# Pairing a minibinder with an exposed strand of LpfB

An exposed β-strand poses a twofold chemical problem: a partner must satisfy its backbone hydrogen bonds while accommodating the side chains that alternate between its faces. In the chaperone LpfB of Salmonella typhimurium, the strand at this site runs from a largely aliphatic stretch into one rich in arginine and lysine.

The target sequence was: GGVALSSTRVIYDGSRKEASLTVNNKSTTDEFLIQSWIDDANGNKKTPFIITPPLFKLSPTKNNVLRIVNTTNTLPQDRESVYWINVKAIPAKSEDAEAKNVLQIAVRTRLKLFYRPAGLKGNSMDGWNKLQFTSAGANQIKVENPSAFNLTFNKFYANGRDIEKTGMVPAKGSLNIELPAGTGKVSEVKYNIINDFGTAGDMLTQRVN

The starting design, a 90-residue minibinder, was: MSEEEKKYDVTLIRKMNIEDITLGPNIPIDVTNTIKGKNVTKKEIEELRKKSKEAVEKFAEDYGKEKNAKFILIREGDEYTLKRLRKEEQ

All structures and binding effects described here were predicted by a model, and none is an experimental observation. Every substitution was made in the binder, and each mutant was compared with the working design, the best obtained up to that point.

## Pro28Lys

Binder Pro28, at the start of the pairing strand, lay against target Arg110 and hydrogen-bonded to its backbone. The model estimated that Pro28Lys greatly boosted binding, and the mutant became the working design. Lysine kept the backbone bond and reached target Trp84, while binder Asn26 gained hydrogen bonds to target Lys112. Removing the rigid proline may have let the adjoining loop settle against the target.

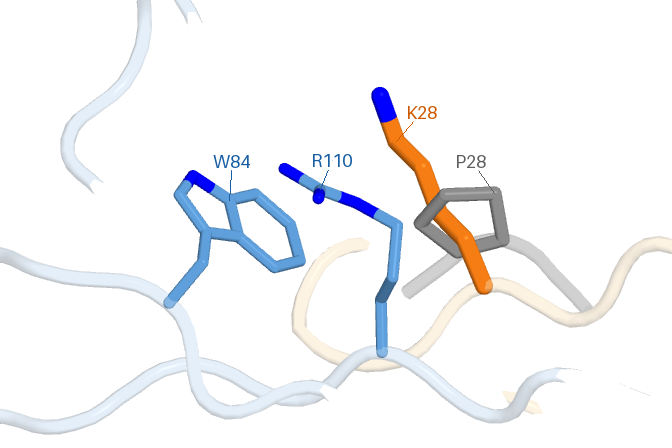
Pro28Lys, with the old side chain in gray, the new one in orange, and target Trp84 and Arg110 in blue. These views use one predicted model apiece and draw its polar contacts as dashes; the text counts only contacts that most of the models share.

## Pro25Phe + Lys28Thr + Glu66Gln

Binder loop residue Pro25 touched target Thr152 and Gly167, Lys28 engaged target Trp84 and Arg110, and helical Glu66 had no lasting partner. The predicted verdict on this mutant was sharply reduced binding. The binder docked differently, with Phe25 against target Thr8, Thr109 and Leu111, and Thr28 paired with target Arg108. This suggested a slipped strand register, although no single substitution could be blamed.

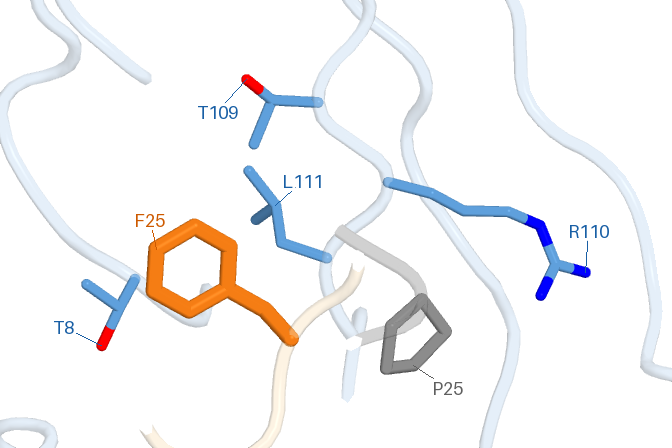
Pro25Phe near target Thr8, Thr109 and Leu111, with the old binder overlaid on the new pose.

## Asp30Glu

In the binder strand, Asp30 met target Arg108 through backbone pairing, side-chain packing and a salt bridge. The computed consequence of Asp30Glu was that binding held. Glutamate lost the packing but preserved the backbone bond and salt bridge, suggesting that side-chain length mattered little. Aspartate was retained.

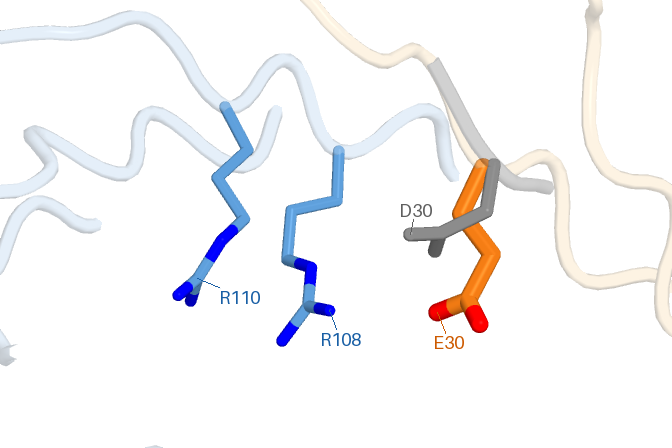
Asp30Glu beside target Arg108 and Arg110.

## Val31Trp

Binder Val31, next along the strand, rested against target Val107. For Val31Trp, the model expected binding to fall steeply. The indole touched both Ile105 and Val107 of the target, but binder Asn33 lost its contacts with target Gln104 and Ile105. The large ring probably crowded a space suited to a compact side chain.

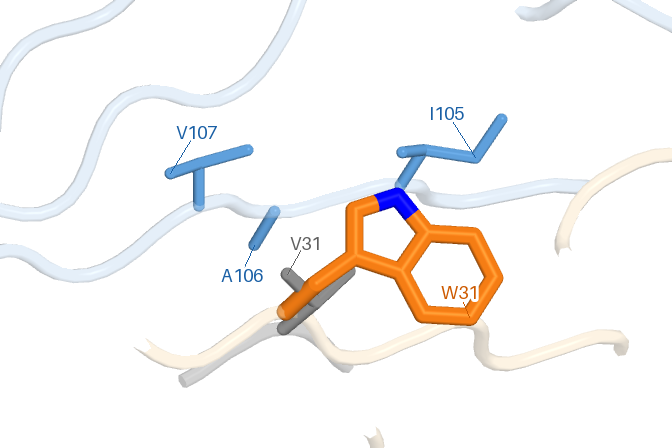
Val31Trp beside target Ile105, Ala106 and Val107.

## Asp30Arg

This substitution reversed the charge of binder Asp30, the salt-bridge partner of target Arg108. With Asp30Arg in the binder, the complex was predicted to be less stable. Backbone pairing survived, but two positive side chains now lay together. Taken with the tolerance of glutamate, this pointed to a preference for an acid here.

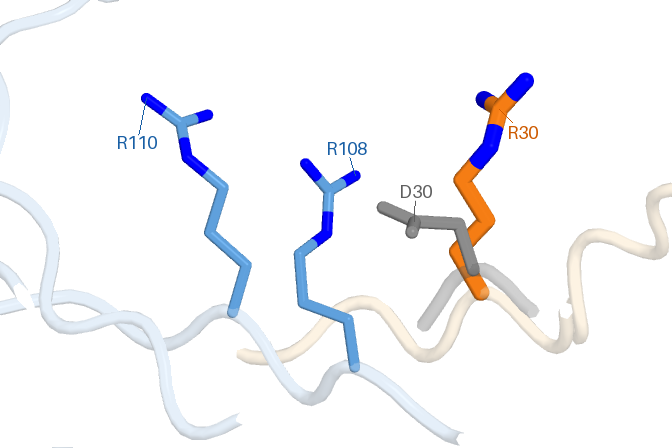
Asp30Arg beside target Arg108 and Arg110.

## Ile21Leu + Asn26Glu + Asn39Gly

In the binder loop, Ile21 touched target Glu164, and Asn26 contacted target Lys112, Phe114 and Thr152. Strand residue Asn39 bonded through its backbone to target Lys100. Set against the working design, the mutant was indistinguishable in predicted binding. Glu26 formed salt bridges with target Arg9 and Lys112 but gave up backbone pairing with the latter, and Leu21 lost contact. Gains and losses may have cancelled.

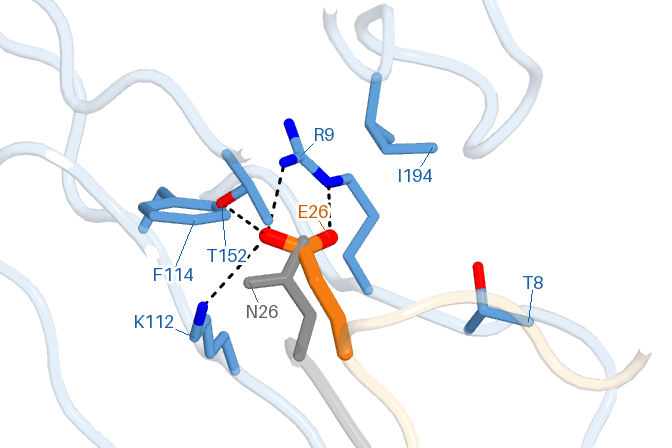
Asn26Glu among target Arg9, Lys112, Phe114 and Thr152.

## Gly37His + Phe59Val

Binder strand residue Gly37 only grazed target Asn101, whereas Phe59 reached from the helix to target Ile105 and Val107. The model estimated that the pair left binding essentially unchanged. The binder shifted, placing His37 against target Lys100 and Val59 against target Leu103. These contacts may have compensated for the missing ring, but the rearrangement obscured the individual effects.

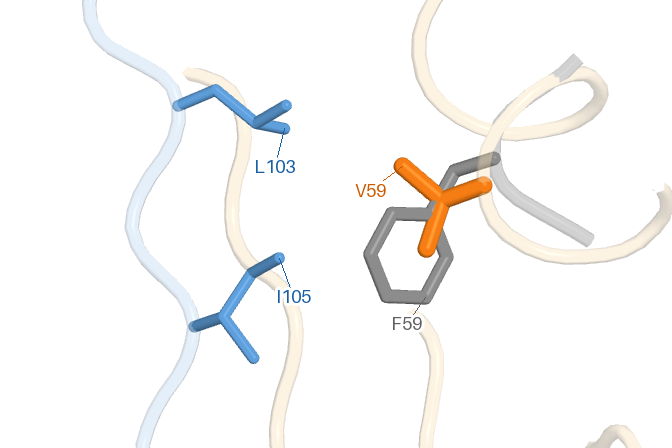
Phe59Val near target Leu103 and Ile105, with the old binder overlaid on the new pose.

## Ile21Tyr + Asn26Glu

Binder Ile21 lay against target Glu164, and Asn26 hydrogen-bonded to target Lys112 and Thr152. When this pair was examined, the prediction was no appreciable effect on binding. Tyr21 found no persistent partner, while Glu26 again bridged target Arg9 and Lys112. The contact made by isoleucine appeared dispensable, at least alongside Glu26.

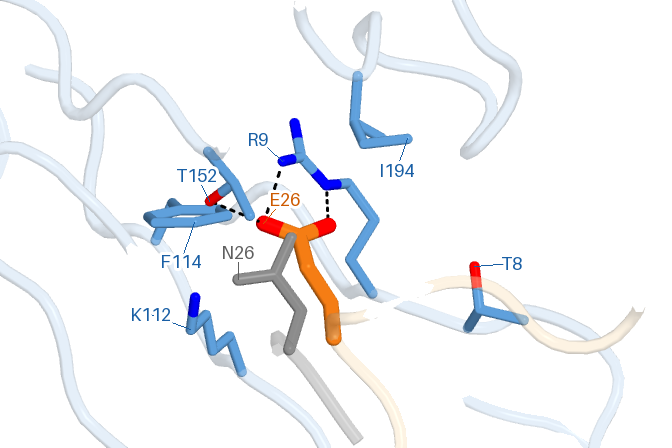
Asn26Glu with target Arg9, Lys112, Phe114 and Thr152.

## Ile27Thr + Ile35Gln + Lys36Gln

Binder loop residue Ile27 nestled among target Thr8, Thr109 and Leu111. Along the strand, Ile35 touched target Leu103 and Lys36 paired with target Val102. The modelled consequence was that binding worsened slightly. Thr27 and Gln35 hydrogen-bonded to the target backbone at Thr8 and Val102, respectively, and Gln36 stayed paired. The new polar bonds perhaps failed to repay the loss of hydrophobic surface.

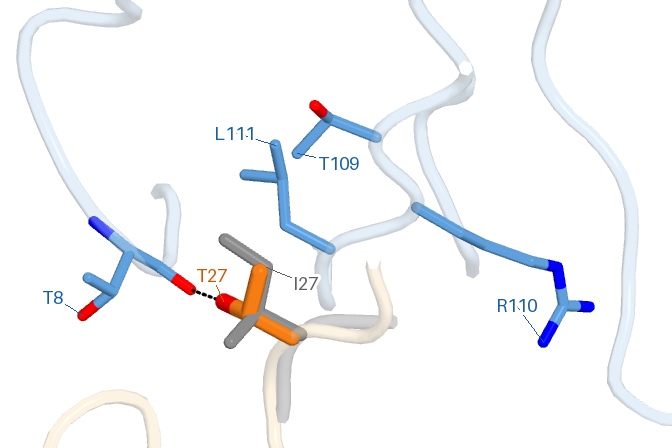
Ile27Thr among target Thr8, Thr109 and Leu111.

## Asn26Glu + Lys51Glu

Binder Asn26 engaged target Lys112, Phe114 and Thr152, while helical Lys51 made no sustained contact. For this pair, the model expected binding to hold. Glu26 once more exchanged backbone pairing for salt bridges, and Glu51 merely brushed target Leu103, probably too lightly to matter.

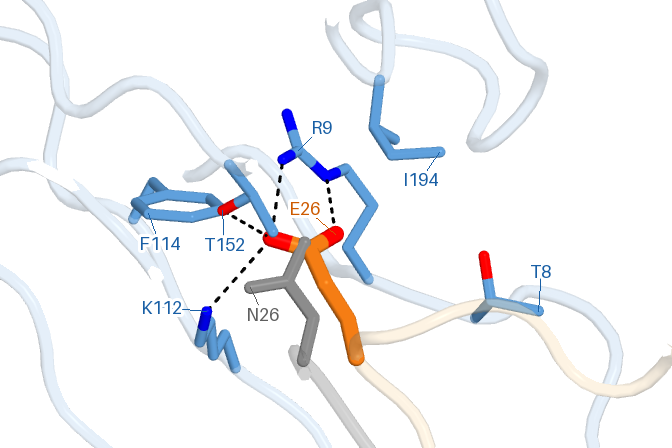
Asn26Glu near target Arg9, Lys112 and Thr152.

## Lys36Val + Asn39Trp

Binder Lys36 and Asn39 used their backbones to bond with target Val102 and Lys100, respectively. With both substitutions, the complex was predicted to be about as stable as before. Val36 maintained the pairing, and Trp39 made no lasting contact. Position 36 seemed tolerant because its contribution came from the main chain.

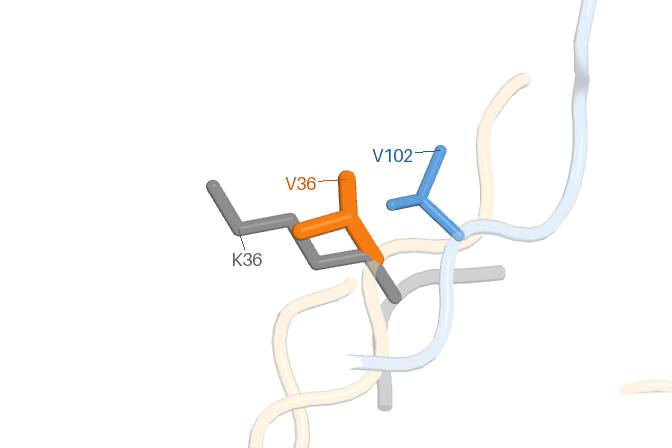
Lys36Val opposite target Val102.

## Pro25Gly + Lys28Ile

Binder Pro25 rested on target Thr152 and Gly167, and the Lys28 side chain on target Trp84. Compared with the working design, the mutant was slightly inferior in predicted binding. Ile28 still paired with target Arg110, but Gly25 made only glancing contacts and binder Asn26 lost its backbone bond to target Lys112. A more flexible loop was one possible cause, though the substitutions were not separated.

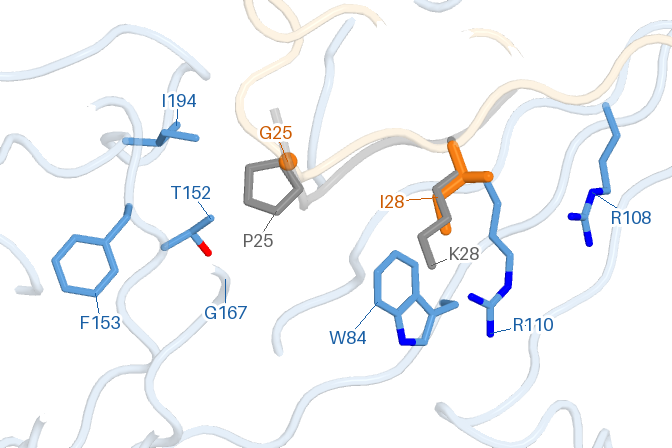
Pro25Gly and Lys28Ile with target Trp84, Arg110, Thr152 and Gly167.

## Thr34Asn

Binder Thr34, in mid-strand, paired with the backbone of target Gln104. The model estimated that Thr34Asn diminished binding. Asparagine kept that pairing, so the local contacts did not explain the result. The β-branched threonine may have better supported an extended backbone.

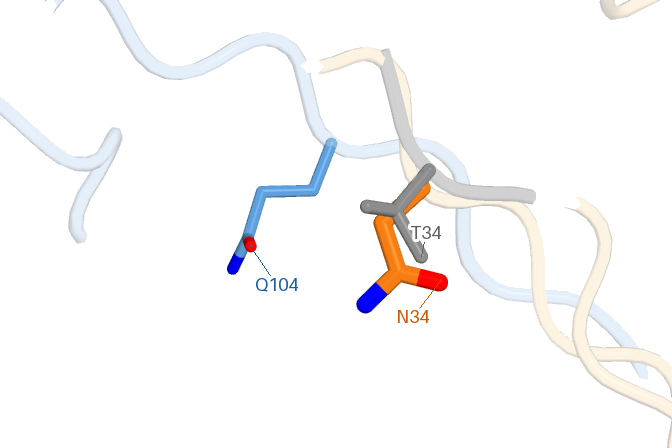
Thr34Asn opposite target Gln104.

## Ile21His + Asn26Ser + Val40Glu

Binder Ile21 touched target Glu164, Asn26 bonded to target Lys112 and Thr152, and strand residue Val40 skimmed target Lys100 and Asn101. The predicted verdict was reduced binding. Glu40 gained a salt bridge to target Lys100, but His21 disengaged and Ser26 turned to target Thr8 and Arg9. Serine may have been too short to hold the partners that asparagine and glutamate shared, although its effect was not isolated.

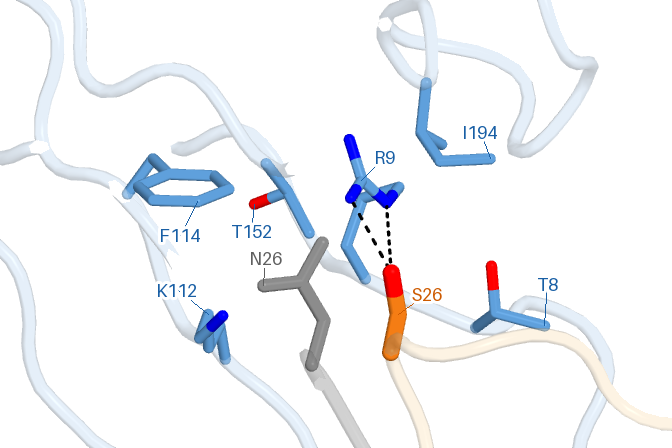
Asn26Ser among target Thr8, Arg9, Lys112 and Thr152.

## Asn26Glu

Binder Asn26, the hydrogen-bonding partner of target Lys112 and Thr152, was here replaced alone. The computed consequence was that binding held, and asparagine remained in the working design. Salt bridges to target Arg9 and Lys112 replaced the backbone bond, supporting the idea of a roughly even exchange.

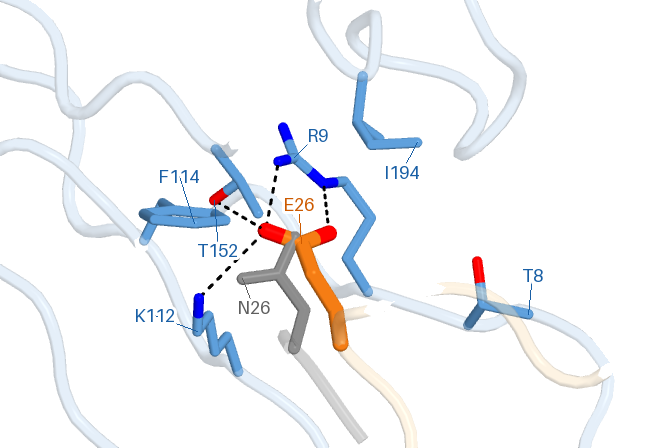
Asn26Glu beside target Arg9, Lys112 and Thr152.

## Asn17Asp + Ile35Leu

Asn17, in the binder's first strand, had no regular target partner, while Ile35 lay against target Leu103. For this pair, the model expected binding to rise slightly, and both substitutions entered the working design. Asp17 remained unengaged, Leu35 kept the hydrophobic contact, and binder Lys38 gained backbone pairing with target Lys100. Leucine's different branching may have fitted the target surface a little better.

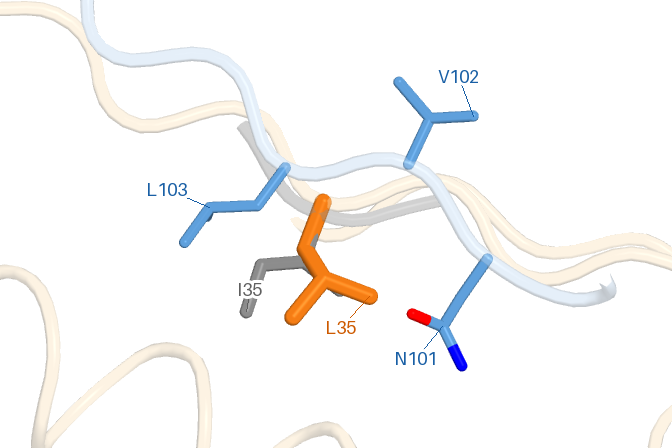
Ile35Leu beside target Asn101, Val102 and Leu103.

## Ile21Lys + Pro25Tyr + Lys36Glu

Binder Ile21 touched target Glu164, Pro25 touched target Thr152 and Gly167, and Lys36 paired with target Val102. With these substitutions, the complex was expected to remain about as stable. Those contacts persisted, and Lys21 and Tyr25 added hydrogen bonds to the backbone of target Glu164. Binder Asn26, however, lost hydrogen bonds to target Lys112 and Thr152, possibly offsetting the gain.

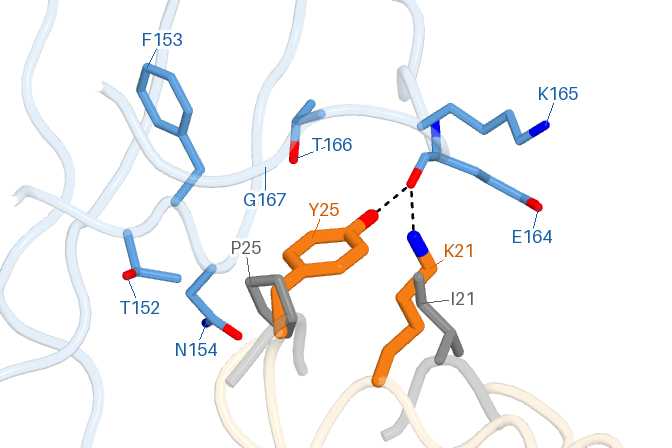
Pro25Tyr and Ile21Lys near target Thr152, Glu164 and Gly167.

## Asn26Glu + Asn39Gly + Ile72Lys

Binder Asn26 bonded to target Lys112 and Thr152, Asn39 now only grazed target Lys100, and Ile72, in the third strand, had no persistent contact. Set against the working design, the mutant was slightly superior in predicted binding and was carried forward. Glu26 bridged target Arg9 and Lys112, while Gly39 and Lys72 were unengaged. Because the same bridges had earlier brought no predicted gain, the contacts left this improvement unexplained.

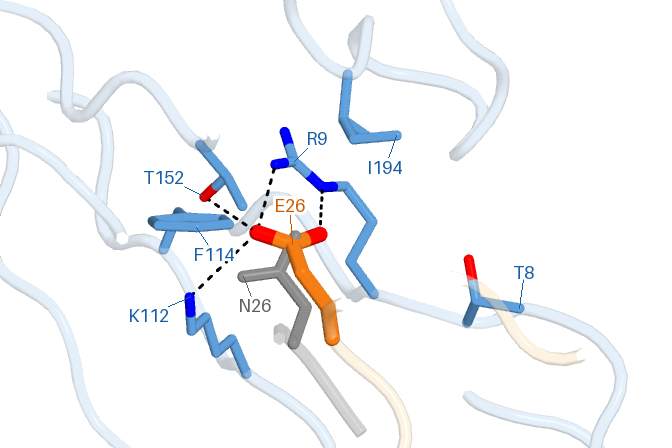
Asn26Glu with target Arg9, Lys112, Thr152 and Ile194.

## Leu35Ile

Binder Leu35, in contact with target Leu103, was returned to isoleucine. The model estimated that Leu35Ile slightly diminished binding, so leucine stayed. Isoleucine still touched the same partner, but binder Val31 lost contact with target Val107. This isolated reversal supported a small preference for leucine, plausibly one of shape.

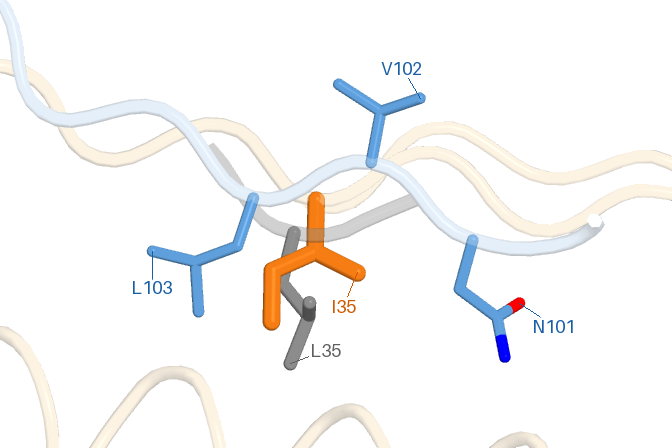
Leu35Ile beside target Asn101, Val102 and Leu103.

## The resulting design and the preferences of LpfB

The best design overall carried Asn17Asp + Asn26Glu + Pro28Lys + Ile35Leu + Asn39Gly + Ile72Lys. It was predicted to bind far better than the starting design, and its interface was modelled with confidence.

Its sequence was: MSEEEKKYDVTLIRKMDIEDITLGPEIKIDVTNTLKGKGVTKKEIEELRKKSKEAVEKFAEDYGKEKNAKFKLIREGDEYTLKRLRKEEQ

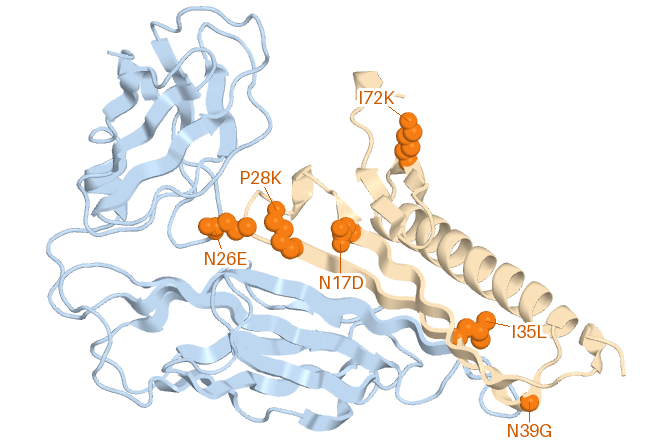
The final complex, with the target in pale blue, the binder in pale orange and the side chains that differ from the start as orange spheres.

The predictions favored a binder strand whose positions 28, 30, 32, 34 and 36 paired with the target backbone from Arg110 to Val102. Lysine in place of proline at 28 gave the largest gain. Position 30 preferred an acid opposite target Arg108, position 34 preferred threonine to asparagine, and position 36 appeared permissive.

Hydrophobic side chains completed the favored interface: binder Ile27 against target Thr8 and Thr109, Val31 against target Val107, Leu35 against target Leu103, and Phe59 over target Ile105 and Val107. At binder position 26, either asparagine or glutamate served to engage target Lys112 and Thr152.

The predictions argued against tryptophan at binder position 31 and a positive charge at 30. Less certainly, because the substitutions came in combination, they disfavored polar residues at 27 and 35, serine at 26, and phenylalanine or glycine at 25 together with a β-branched residue at 28.